Engineer: The target is a DUF5069 domain-containing protein from Nitrospinota: MTEFYMDLTRAYPRSPKIKMAGLVQLARMIDKARAYKENQIADYIYPCPLDKIILNFLRIDSDVFANKAMECKDEEIREWAKDILKNKRDEEFEFINNQILERSPDSEDRLKYFYETRDRIDPTRTDINTWVDLLDLEEGRLPPN

The starting minibinder is: MPRRRENLEEFTPEEREAIRLAREILARSRPGSPRRQFYDFLLESGFSELDALLEAYYYLRIR

Predicted starting complex, target first:
């Protein structure tokens, strides 16, 4: 049985915005779960609060998902998730995805630190305003303006 | 305005757990990582250690 590894001490996980099986976050969660199982997760968190939104929607325990991620290639995980979710309506996917994609600083202090982190990396990216945008900026996926 | 609470008694049980978790995450962080830099920035801004950990946790938890 082939096992799939991820070393987050040396690489970034995939963007939280990437869709797999109609869900954002899922591809990123696979990367973190693989790193978690091999104790190579660094300061990433599995399951993080965004992962838990996806796990609850799948009705899958975090340890069960991590075992699946180690044993299966991405295409197999995509098909597995599609089968679990085959009776879900498009509106349910949209609701779940928006809970993740629209998550933003929710206080004046957090907004200040959001902007100061942005400015430390690239002060020209005044267009970002969500936590998932900031993750993409921190992880080098957003080009300079 | 940086908060400077220095006693755990000033925090709720939920906040104390967040502080404990932030310490664990930062202990696993590489020097110079974005998470470490953010915590260091809060300390440099005048937050107490406990309030810096608490604020860092809200940033850390989504990764």

Analyst: All structures and binding changes here are computed predictions, not observations.

Engineer: Does the I62Q mutant bind better or worse than the starting design?

Analyst: Better; predicted binding improves, making it the current lead. In the binder's third helix, I62 rests against target L50, W131 and L135. Glutamine keeps the W131 contact and hydrogen-bonds to target R103, suggesting this partly greasy site rewards a polar tip.

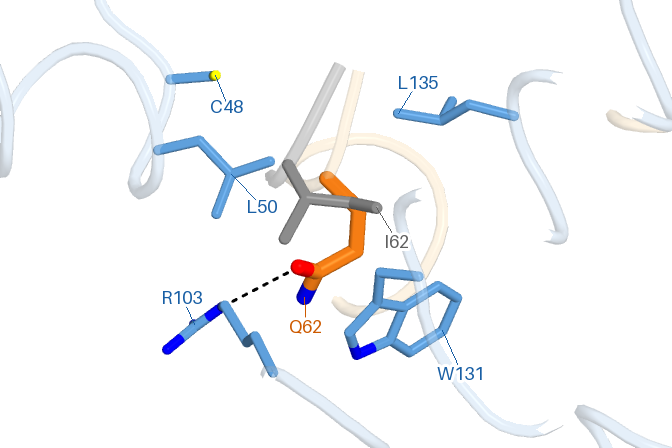
I62Q near target L50, R103, W131 and L135, with the old side chain gray, the new orange and target residues blue. These views use one predicted model apiece and draw its polar contacts as dashes; only those that persist from model to model count as bonds in the text.

Engineer: Does R63Y compromise recognition of the target?

Analyst: Yes, predicted recognition suffers, so R63 stays. Tyrosine at the binder's end still touches target Y44 and L135, but the salt bridge to target E138 becomes a hydrogen bond. The pose also shifts and binder R28 loses target A42, so the cost may not be local.

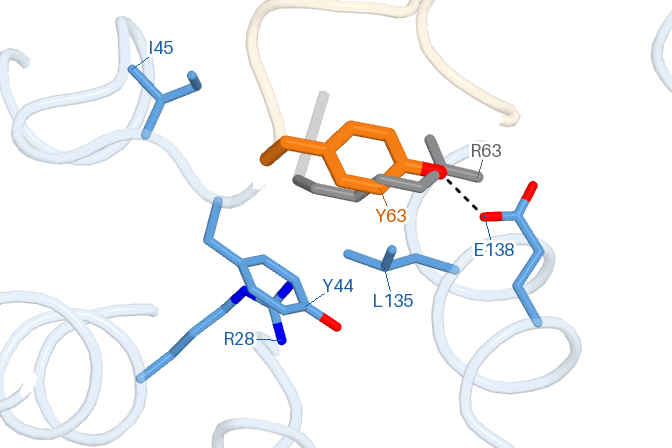
R63Y beside target Y44, L135 and E138.

Engineer: How does F41R fare against the current lead?

Analyst: It is predicted to fare better and takes the lead. In the second helix, binder F41 lies against target Y113 and E116. Arginine instead hydrogen-bonds to target T117 and lies along R120, apparently tolerating the like charge.

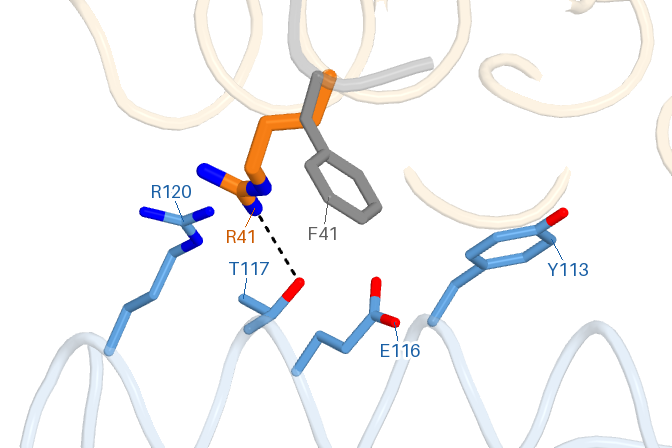
F41R with target Y113, E116, T117 and R120.

Engineer: Would a mutant with I25N, F47L and Y58E lose its grip?

Analyst: Yes, its modelled grip loosens greatly, and the lead stands. Binder I25 sits against target D43 and I45, F47 against target Y113, and Y58 against target R110. The mutant cannot be placed reliably. Lost nonpolar surface is a plausible cause, but no single mutation can be blamed.

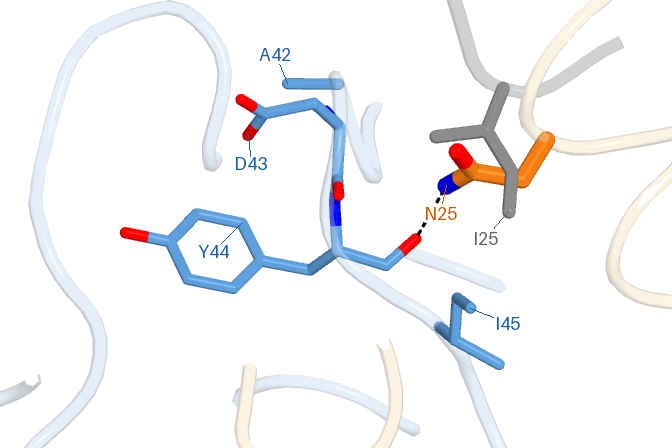
The I25N site near target A42, D43, Y44 and I45.

Engineer: Assume S45L and E55D are introduced. Is binding predicted to drop?

Analyst: Yes, sharply, so neither is kept. Binder position 45 makes no lasting contact as serine or leucine. At 55, the shorter aspartate still touches target Y113 but loses the salt bridge to target R110. Binder R41 and Q62 also lose hydrogen bonds, and the mutations' effects cannot be separated.

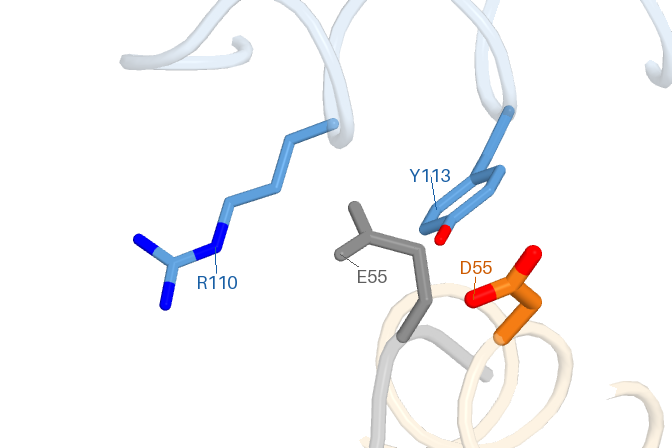
E55D beside target R110 and Y113.

Engineer: Should F38M with R41L and E55Q count as a gain-of-binding mutant?

Analyst: No, it loses predicted binding and is set aside. Binder M38 keeps target Y113 and adds E116, but L41 gives up the hydrogen bond to target T117 and only grazes R120. Binder Q55 leaves target R110 and Y113 for D109. The losses may together outweigh the new contacts.

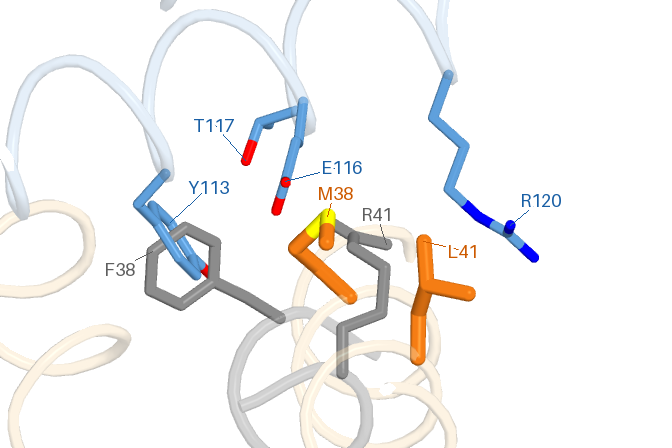
F38M and R41L with target Y113, E116, T117 and R120.

Engineer: I'm considering ordering I25Q. Does it bind better or worse than the current lead?

Analyst: Far worse in the prediction, so I25 stays. This first-helix isoleucine nestles against target D43 and I45, and with glutamine no dependable pose emerges. That suggests a nonpolar anchor, consistent with the earlier mutant containing I25N.

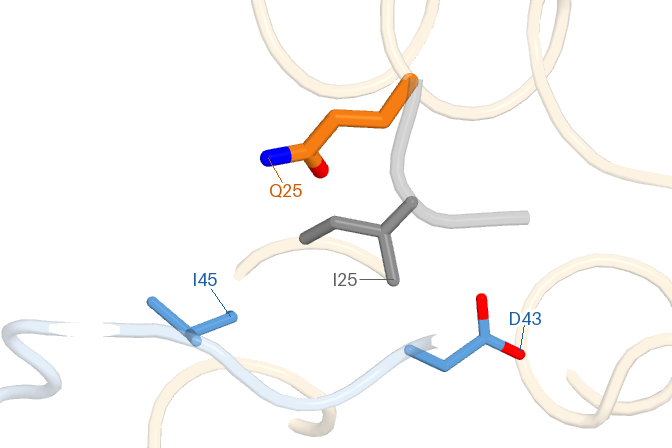
The I25Q site beside target D43 and I45.

Engineer: Does R35F compromise recognition?

Analyst: Yes, predicted recognition is badly compromised, and the lead is unchanged. Binder R35, in the second helix, forms a salt bridge with target D43. Phenylalanine still touches D43 and bonds to it through its backbone, but its ring offers the carboxylate no polar partner. Binder S29 loses D43 too.

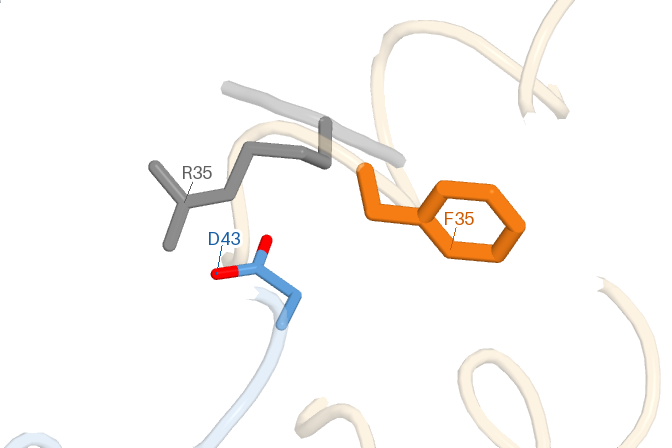
R35F next to target D43.

Engineer: How does E55K fare?

Analyst: About equally, by prediction, so E55 remains. Lysine gives up the salt bridge to target R110 and the contact with Y113, merely brushing target D109. That bridge therefore looks dispensable, and its loss alone is unlikely to explain the earlier mutants involving binder position 55.

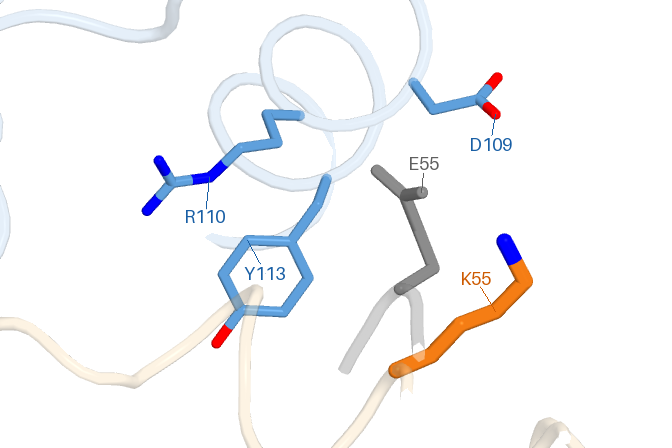
E55K with target D109, R110 and Y113.

Engineer: Would R41M loosen the binder's grip?

Analyst: No, the expected grip stays about the same, and R41 is retained. Methionine trades target T117 and R120 for Y113 and E116, so the T117 hydrogen bond seems replaceable. Phenylalanine touches the same pair yet trails arginine, a difference the contacts don't explain.

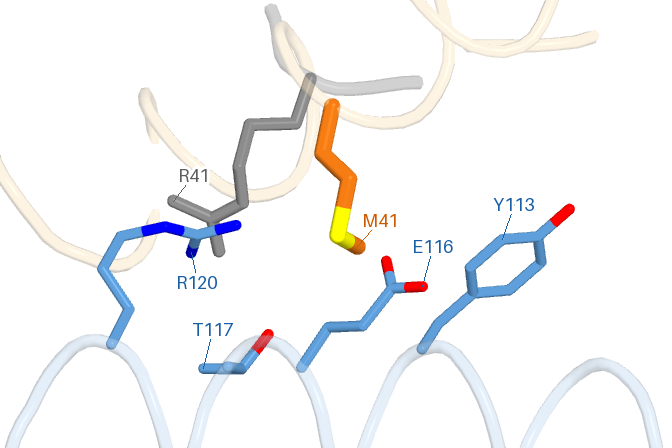
R41M among target Y113, E116, T117 and R120.

Engineer: Suppose R35N and S45K go in together. Is binding predicted to drop?

Analyst: No, it's predicted to rise, and this becomes the current lead. Binder N35 replaces the salt bridge to target D43 with hydrogen bonds to its side chain and backbone. Binder K45 reaches what serine does not, touching target Y113 and pairing with E116, despite target K112 nearby. Either mutation, or both, could be responsible.

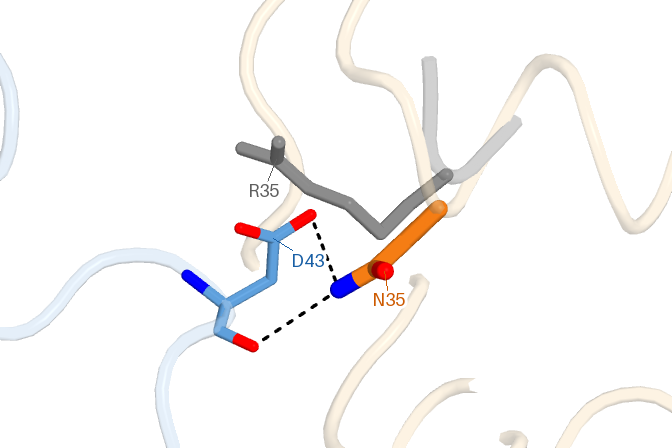
R35N beside target D43.

Engineer: Is N35H a gain-of-binding mutant?

Analyst: No, computed binding falls steeply, so it is dropped. Histidine still hydrogen-bonds to target D43 but misses its backbone, and binder S33 and R28 lose contacts along the same target loop. Together with R35F, this suggests rings fit poorly here.

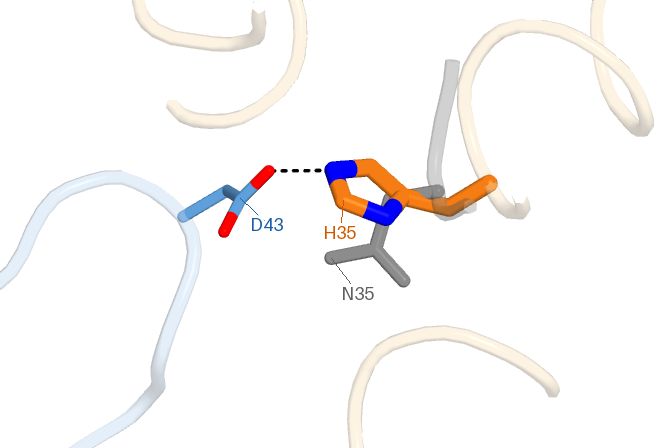
N35H beside target D43.

Engineer: Does combining R41Q, L60I and Q62I give better or worse binding?

Analyst: Much worse, as modelled, and none carries forward. Binder Q41 loses the hydrogen bond to target T117, and I60 loses a faint touch on target I45. Binder I62 gives up target R103 and W131, only skimming C48. That fits a preference for glutamine at 62, though this mutant doesn't isolate it.

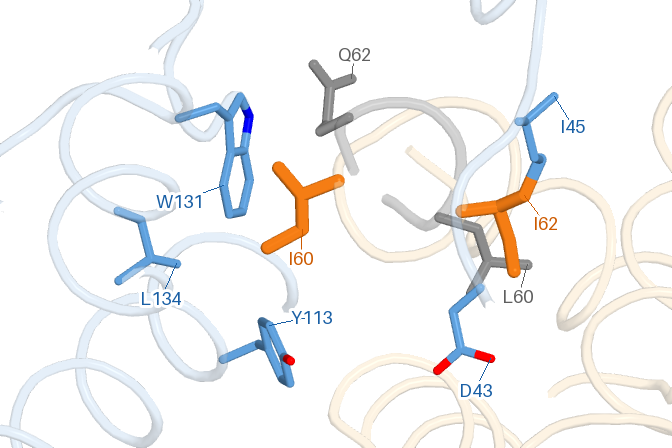
Q62I and L60I, with the old binder laid onto the new pose, near target I45, W131 and L134.

Engineer: Do N35R, R61Q and R63G together compromise recognition?

Analyst: No, predicted recognition improves, giving a new lead. Binder R35 restores the salt bridge to target D43. Binder Q61 stays against target P49 while removing a positive charge near R103, plausibly easing repulsion. Binder G63 sheds side-chain contacts with target Y44, L135 and E138, but its backbone now bonds to target R28 as well as K32. The credit cannot be divided among them.

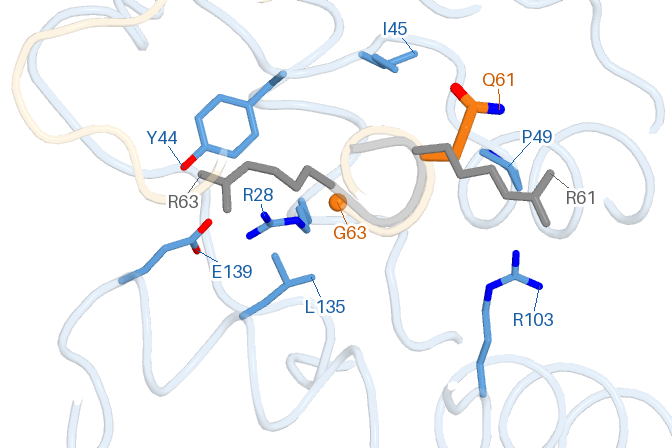
R63G and R61Q near target R28, Y44, P49, R103 and L135.

Engineer: How does Q62L fare against the current lead?

Analyst: It is predicted to fare worse, so Q62 stays. Leucine still lies against target W131 but cannot make glutamine's hydrogen bonds to R103 and W131. As with isoleucine, nonpolar contact alone seems a poorer match.

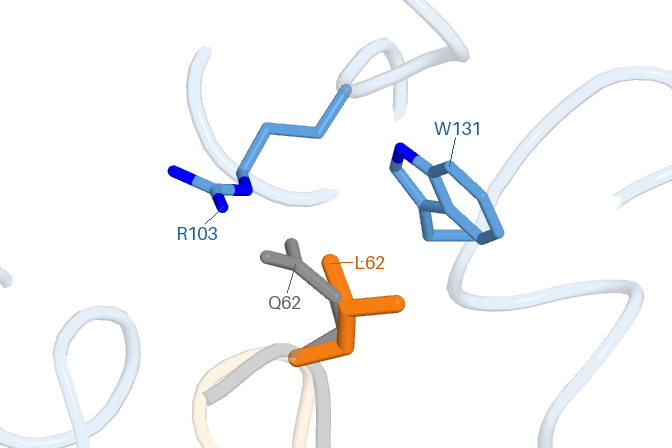
Q62L with target R103 and W131.

Engineer: Would the Q37D mutant lose grip?

Analyst: No, its modelled grip is about level, and the lead stands. Binder Q37 has no consistent partner, whereas aspartate forms a salt bridge with target R120. Binder R41 meanwhile loses its hydrogen bond to target T117, which may offset the gain.

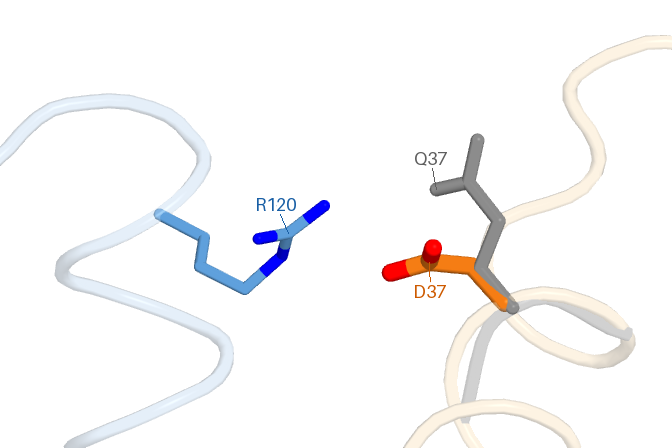
Q37D next to target R120.

Engineer: Which design is best overall?

Analyst: The one carrying F41R, S45K, R61Q, I62Q and R63G, with position 35 back to arginine. It is predicted to bind far better than the start, with a confidently modelled interface: MPRRRENLEEFTPEEREAIRLAREILARSRPGSPRRQFYDRLLEKGFSELDALLEAYYYLQQG

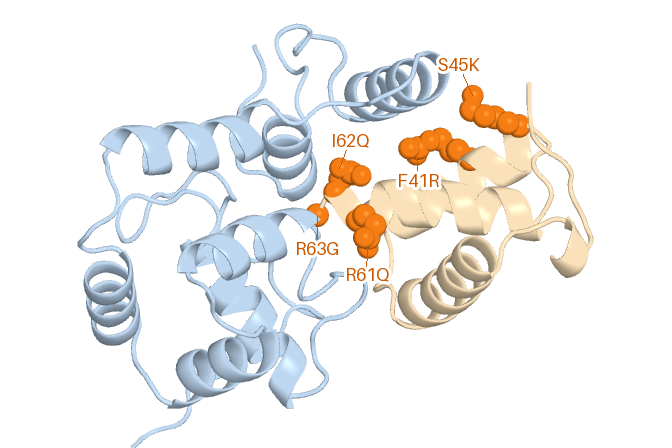
The final complex, with the target pale blue, the binder pale orange and side chains that differ from the start as orange spheres.

Engineer: What does this target want from a binder?

Analyst: The predictions favor nonpolar isoleucine at binder position 25 against target I45, and arginine or asparagine at 35 to engage target D43. At binder 62 they favor glutamine, which both touches target W131 and hydrogen-bonds to R103. Along the target helix bearing Y113 through R120, a long, flexible arginine or methionine suits binder position 41. Binder K45, Q61 and G63 are favored too, though only as parts of combinations.

They disfavor glutamine at binder 25, rings at 35, purely nonpolar side chains at 62 and tyrosine at 63. Salt bridges alone are a poor guide, since losing one at binder 55 or adding one at 37 can leave predicted binding about the same.